The target is eukaryotic translation initiation factor 4C, and the starting design is a 119-residue nanobody. All structures and binding outcomes here come from computation, not measurement.

Target sequence: KPSGKGGKNRRRGKNENESEKRELVFKEDGQEYAQVIKMLGNGRLEAMCFDGVKRLCHIRGKLRKKVWINTSDIILVGLRDYQDNKADVILKYNADEARSLKAYGELPEHGEDHLSPGVQDQPG

Starting nanobody: QVKLEESGGGLVQAGRSLRLSCAASEHFSSIYKMGWFRQAPGKERESVAVILIGSGRTSYADSVKGRFTISRDNAKKTLYLQMNSLKPEDTAVYYCAATLRSSPFDMSWGQGTQVTVSS

Co-folded model of the target and the binder:
Amino acid sequence: KPSGKGGKNRRRGKNENESEKRELVFKEDGQEYAQVIKMLGNGRLEAMCFDGVKRLCHIRGKLRKKVWINTSDIILVGLRDYQDNKADVILKYNADEARSLKAYGELPEHGEDHLSPGVQDQPG
Amino acid sequence: QVKLEESGGGLVQAGRSLRLSCAASEHFSSIYKMGWFRQAPGKERESVAVILIGSGRTSYADSVKGRFTISRDNAKKTLYLQMNSLKPEDTAVYYCAATLRSSPFDMSWGQGTQVTVSS
């Protein structure tokens, strides 16, 4: 337990706003926002992209060293020209960034996810 | 579920312009995104242009960038596609599509409007 502000918390607290306050990245052409459905291991995950397509996503090694990605996280993916159901993870949004995306209208603010039982994607 | 009605399609000479309209049954505050898709004979339906209604962010297929512009009029609940410098390969049925904020993966489709570009 750190004593006062002098220990590990001082170093973290000193940089907390600056380290968490990176410029918000919006999607560009060829990119899409997604929510992680499940982690698959070996640098792969399945995500529901907000264009309505489930994709197998590859996490680059450098990104794997920087961030911890879990189920339900919001991520940005790069779409592939020739493999429509595959994508590459560009970054993971933290909770404040995901809320900002919702506030800007980049993500739906109040909608139920298609992953809920009543609205899940069904083959018909 | 959003009801969508396209209009503005027709026959047009290459190099000319056409504007498509899509009237929505819902106020745009209820809509997450809208877009235009097209399907040429013998091809799969493809995305042409999409707008996120809340942020105004747009995206375009590479084949139409610089020539097509998506826009909207919130008061009229109408989405537009301005198509300039039309080419014969733009010939297709154009569909308006939308998703609600409450069900953002549930795509609603219009009936489509034919655009034919003659050389």

Residues are numbered sequentially along each chain, not by an antibody scheme. The nanobody's CDR1 and CDR2 meet the target loop around Glu106, with CDR1 also reaching Phe50. CDR3 lies against the target's Met48, Phe50, Pro108 and Glu109, and framework Lys65 pairs with target Asp29. Every change below is to the nanobody.

## Step 1: Leu52Phe

Does an aromatic ring suit CDR2 position 52?

Prediction: Leu52Phe binds far worse. Leucine rests against the target's Lys27 and Glu106, while the variant has no reliable pose. The ring may be too bulky here.

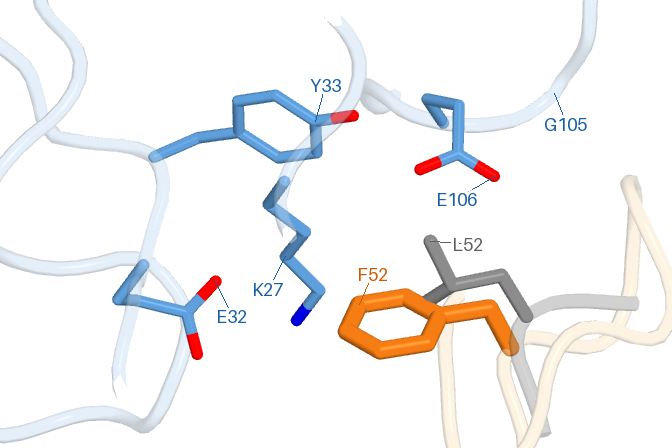
Leu52Phe near target Lys27 and Glu106, with the old side chain gray, the new one orange and target residues blue. Each close-up shows one of several predicted models, with close polar atoms joined by dashes; only those that persist from model to model count as bonds in the text.

## Step 2: Arg57Lys and Arg101Lys

Can lysine stand in for two arginines?

Prediction: The pair binds far worse, with no dependable placement. Arg57 in CDR2 forms a salt bridge with target Glu106, as Arg101 in CDR3 does with Glu109. Lysine keeps the charge but lacks arginine's broad hydrogen-bonding tip, which could matter at either site.

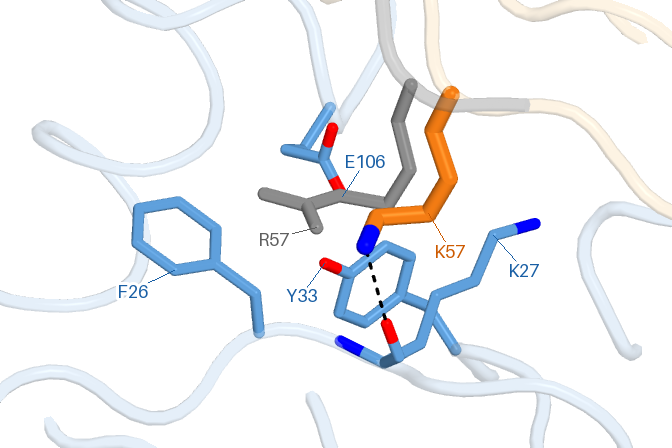
Arg57Lys with target Phe26, Lys27 and Glu106.

## Step 3: Leu52Asp

What about an acid at position 52?

Prediction: Binding is much worse with Leu52Asp, and the pose becomes uncertain. Aspartate could pair with target Lys27, but it removes leucine's nonpolar surface and may repel Glu106.

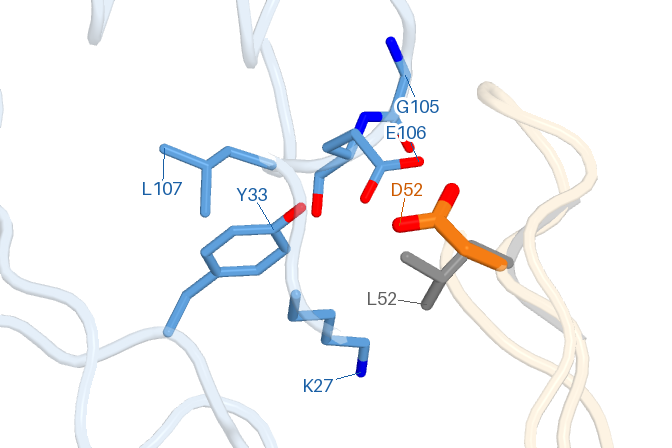
Leu52Asp overlaid on the earlier pose, near target Lys27 and Glu106.

## Step 4: Gly54Pro and Ser55Arg

How does CDR2 take a proline and an arginine?

Prediction: Together they bind far worse, leaving no trustworthy complex. Gly54 only grazes the target, but Ser55 hydrogen-bonds to its Glu106 and, backbone to backbone, its Tyr104. Proline may distort the turn, or arginine may crowd it.

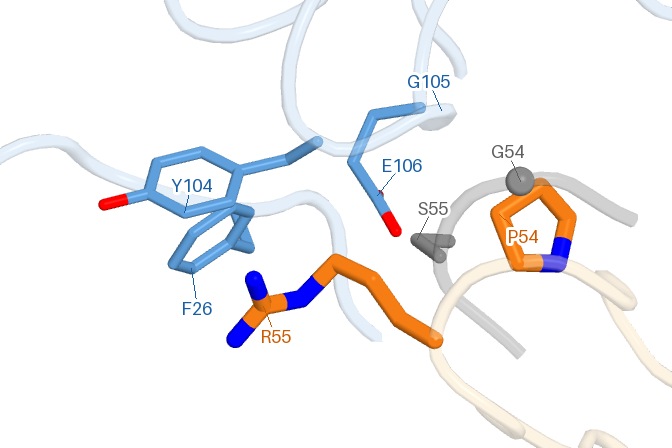
Gly54Pro and Ser55Arg beside target Tyr104, Gly105 and Glu106.

## Step 5: Tyr32Asn and Ser102Arg

What if CDR1 loses a ring and CDR3 gains a charge?

Prediction: This variant binds much worse and cannot be placed reliably. Tyr32 lies along target Glu106, Leu107 and Pro108 and hydrogen-bonds to the Glu106 backbone, whereas Ser102 just brushes Glu112. Losing the ring is a plausible cause, though neither change is tested alone.

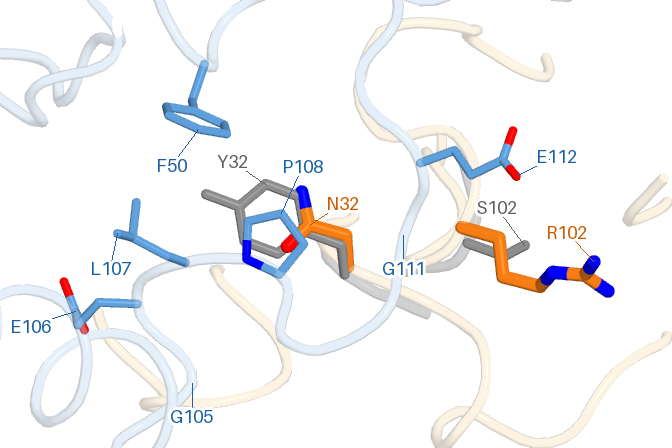
Tyr32Asn and Ser102Arg overlaid on the earlier pose, with target Glu106, Pro108 and Glu112.

## Step 6: Ser59Tyr and Asp106Asn

What do two changes at the interface's edge do?

Prediction: Binding stays about the same, so neither is kept. In CDR2, Ser59 scarcely reaches target Asp29, while Tyr59 leans on Lys27 and Glu28 and hydrogen-bonds to Glu106. The nanobody's residue 106 makes no lasting contact either way. Arg57 trades packing against target Lys27 for a bond to its backbone, and Phe105 picks up target Cys49. The contacts do not explain the lack of gain.

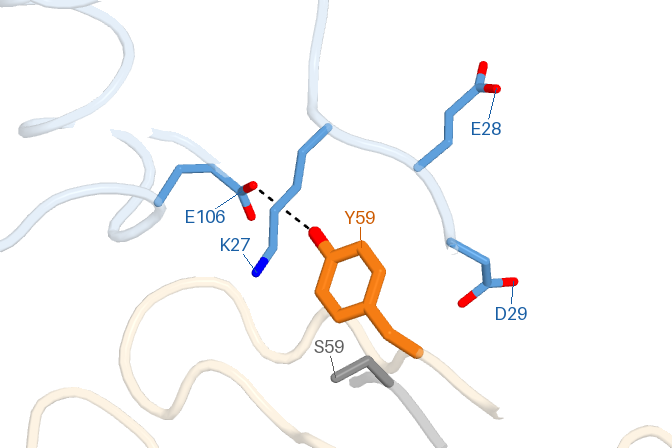
Ser59Tyr with target Lys27, Glu28, Asp29 and Glu106.

## Step 7: Tyr32Val and Arg101Ile

Do branched, nonpolar side chains suit these sites?

Prediction: The design binds far worse, and its position is unresolved. Valine cannot match Tyr32's reach along the target loop, and isoleucine cannot form Arg101's salt bridge to target Glu109. Either loss could contribute.

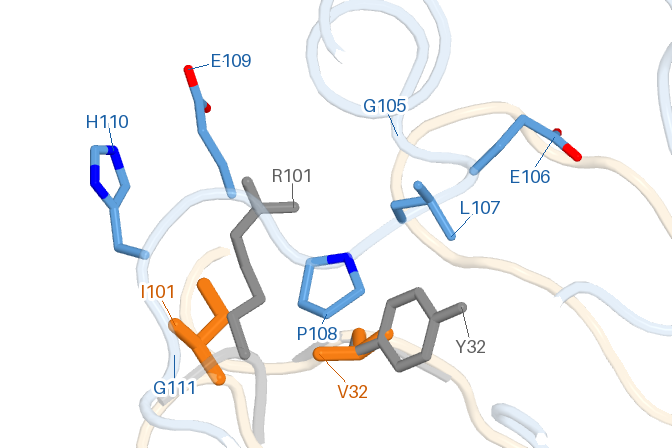
Tyr32Val and Arg101Ile overlaid on the earlier pose, along target Glu106 to Glu109.

## Step 8: Lys33Arg

Does arginine differ from lysine at CDR1 position 33?

Prediction: Lys33Arg binds better and becomes the best design so far. Arginine keeps lysine's hydrogen bond to the target's Phe50 backbone and also settles against Asp51. Its broad, positive tip probably suits that acidic neighbor.

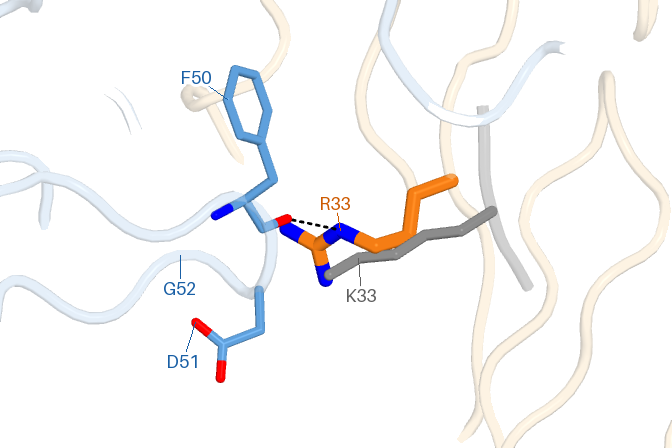
Lys33Arg beside target Phe50, Asp51 and Gly52.

## Step 9: Arg33Leu

Can leucine do the same job?

Prediction: Arg33Leu binds far worse than the best design so far, with no convincing pose. Leucine has neither a side-chain donor for the target's Phe50 backbone nor a charge to complement Asp51, which likely explains the drop.

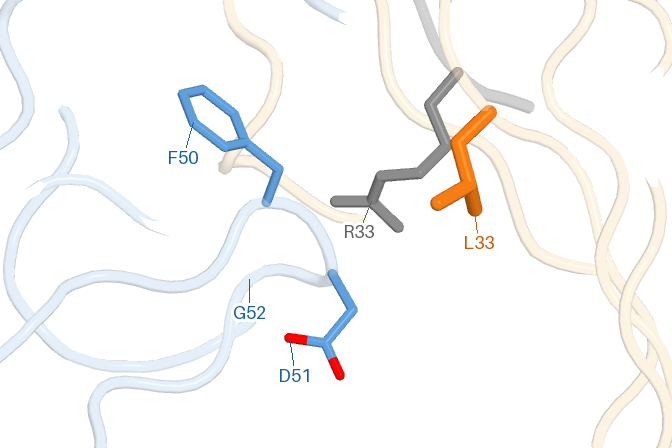
Arg33Leu beside target Phe50 and Asp51.

## Step 10: Ser55Arg and Arg57Lys

What happens when both hydrogen-bonding partners of target Glu106 in CDR2 change?

Prediction: Binding is much worse, and no clear arrangement emerges. Ser55 and Arg57 both engage that glutamate. The new pair adds positive charge, so shape may matter more than charge here.

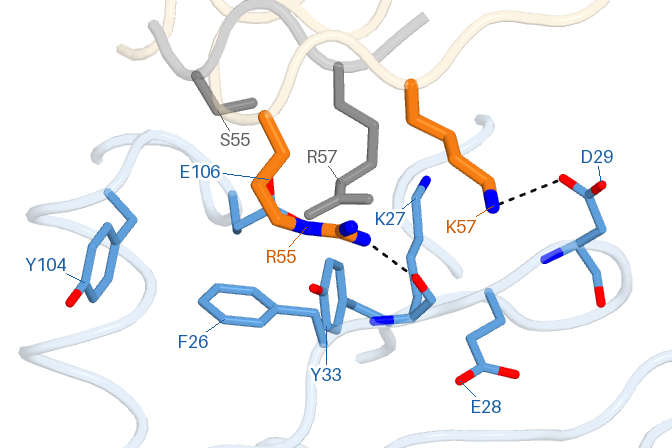
Ser55Arg and Arg57Lys with target Phe26, Lys27, Tyr104 and Glu106.

## Step 11: Tyr32Trp

Is a larger ring welcome at position 32?

Prediction: Tyr32Trp binds far worse and lacks a credible pose. Tyrosine now touches target Phe50 as well as Glu106 through Pro108. Tryptophan may be too wide, or unable to reproduce the hydrogen bond to the Glu106 backbone.

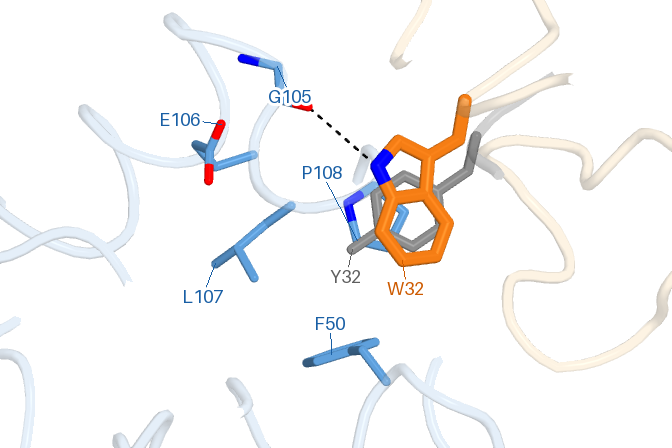
Tyr32Trp among target Phe50, Glu106, Leu107 and Pro108.

## Step 12: Arg33Met and Met107Gly

How do methionine in CDR1 and glycine in CDR3 fare?

Prediction: They bind much worse, leaving the complex ill defined. Like leucine, methionine cannot supply Arg33's hydrogen bond to target Phe50. Met107 has no persistent target contact, though glycine there might loosen CDR3.

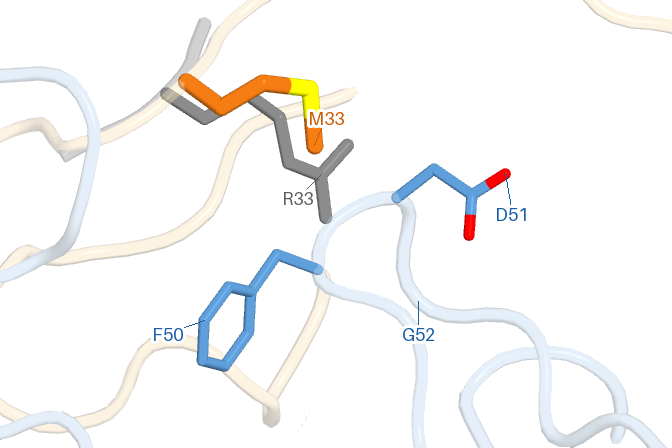
Arg33Met near target Phe50 and Asp51.

## Step 13: Tyr32Glu and Phe105Leu

What if two aromatic residues are replaced at once?

Prediction: The result binds far worse, without a settled pose. Glutamate replaces Tyr32's ring with a negative charge near target Glu106. Leucine shrinks CDR3's Phe105, which covers target Met48, Phe50 and Leu115. Both could weaken nonpolar packing.

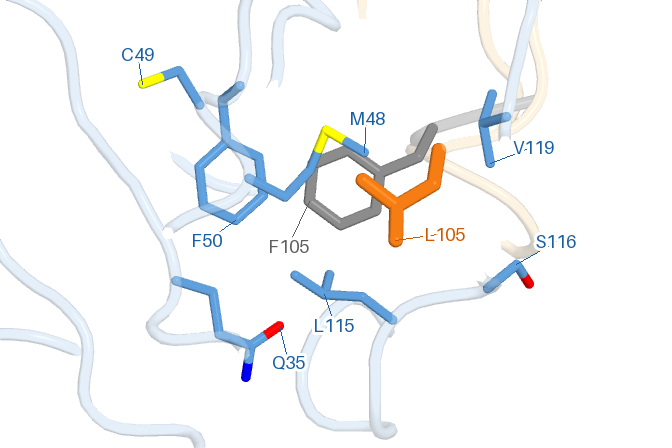
Phe105Leu overlaid on the earlier pose, with target Met48, Phe50 and Leu115.

## Step 14: Gly54Gln and Ser55His

Does the CDR2 turn accept larger polar residues?

Prediction: This pair binds far worse, and its placement is doubtful. Gly54 skims target Tyr104 and Gly105, while Ser55 sits against Gly105 and bonds to Glu106. As in step 4, the turn may lack room.

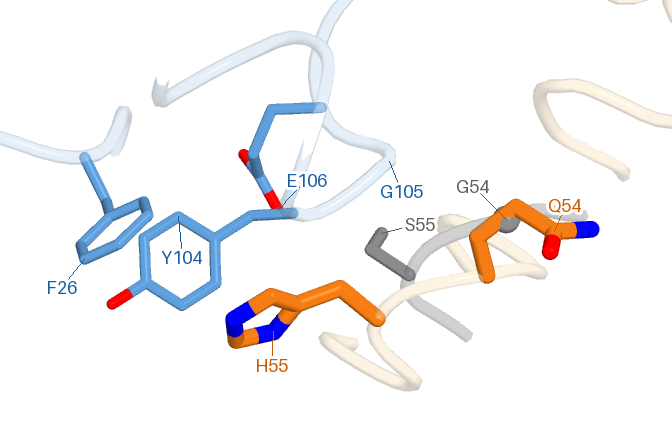
Gly54Gln and Ser55His near target Tyr104, Gly105 and Glu106.

## Step 15: Phe105Leu

What does Phe105Leu do alone?

Prediction: It binds worse. Leucine still meets target Met48 and Phe50 but loses Leu115, the pose shifts, and Tyr32 parts from Phe50. The ring seems to fill this patch better. Since the drop is milder than in step 13, Tyr32Glu probably added to that one.

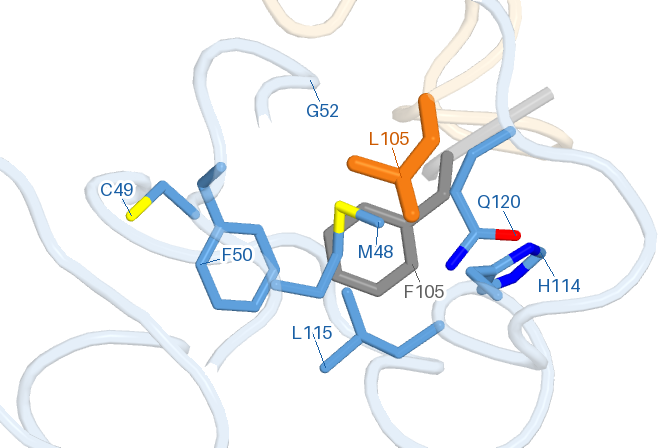
Phe105Leu with target Met48, Phe50 and Leu115.

## Step 16: Leu52Phe with Arg33

Does Leu52Phe behave differently with Arg33 present?

Prediction: Again it binds far worse, with no reliable pose. Leucine here rests on target Glu106, and the ring presumably still crowds the site.

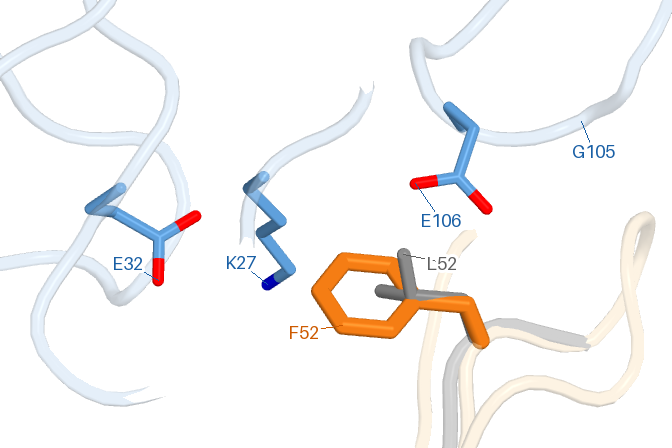
Leu52Phe overlaid on the earlier pose, near target Lys27 and Glu106.

## Step 17: Arg101Gln and Ser102Tyr

How do an amide and a ring suit CDR3?

Prediction: The pair binds better, making it the best design so far. Gln101 replaces the salt bridge to target Glu109 with a hydrogen bond to its backbone. Tyr102 lies against target His110, which serine hardly reached. Either the backbone bond or the added ring surface could be responsible.

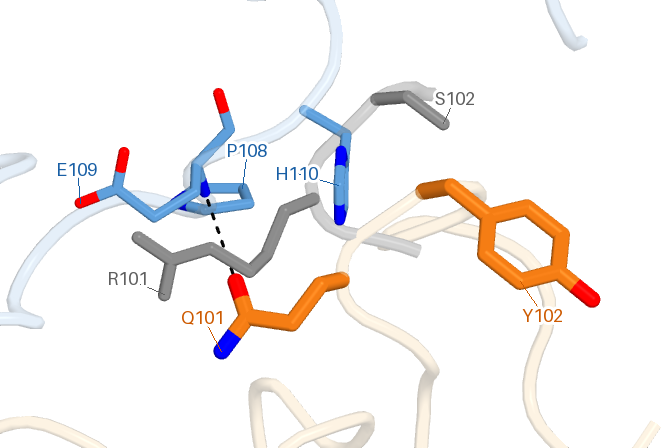
Arg101Gln and Ser102Tyr with target Pro108, Glu109 and His110.

## Step 18: Arg33Leu and Arg57Lys

With CDR3 altered, can these arginines be exchanged?

Prediction: Binding is far worse, and the pose is uncertain. Arg33 now hydrogen-bonds to the backbones of target Phe50 and Asp51, while Arg57 contacts Phe26 and Lys27 and pairs with Glu106. Given step 9, leucine alone could account for the result.

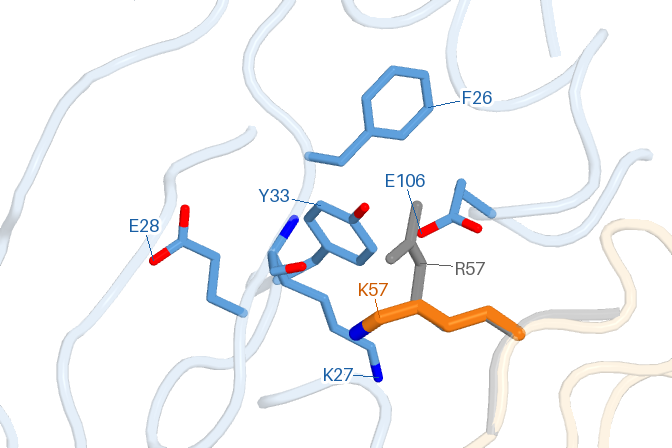
Arg57Lys overlaid on the earlier pose, with target Phe26, Lys27 and Glu106.

## What this target wants

The best design overall comes from step 17 and carries Lys33Arg, Arg101Gln and Ser102Tyr. It is predicted to bind far better than the start, with a confidently modelled interface.

Final nanobody: QVKLEESGGGLVQAGRSLRLSCAASEHFSSIYRMGWFRQAPGKERESVAVILIGSGRTSYADSVKGRFTISRDNAKKTLYLQMNSLKPEDTAVYYCAATLQYSPFDMSWGQGTQVTVSS

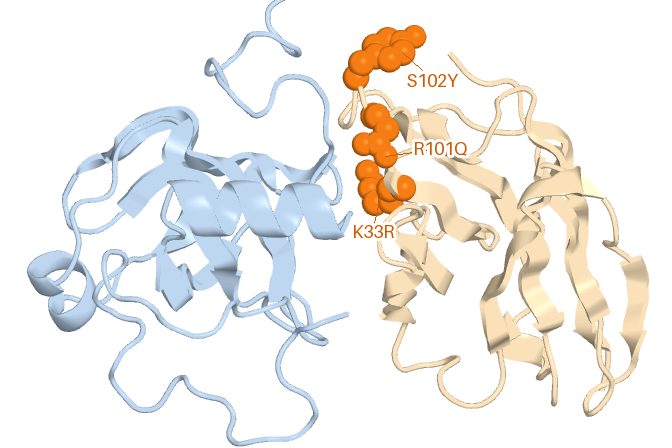
The final complex, with the target pale blue, the nanobody pale orange and changed side chains as orange spheres.

Around the target's Glu106, the predictions favor Tyr32 for its ring and backbone hydrogen bond, with nonpolar Leu52 alongside. They also favor keeping small Gly54 and Ser55 and the Arg57 salt bridge, though these three are only changed in pairs.

At the target's Met48, Phe50 and Asp51, they favor aromatic Phe105 and a long, positive hydrogen-bond donor at position 33, ideally arginine. At its Glu109 and His110, they favor polar Gln101 together with aromatic Tyr102. Pro104 against target Pro108 and Lys65 paired with target Asp29 persist but go untested.

The predictions argue against nonpolar residues at nanobody position 33, phenylalanine or aspartate at 52, a bulkier CDR2 turn, and replacing Tyr32 or Phe105.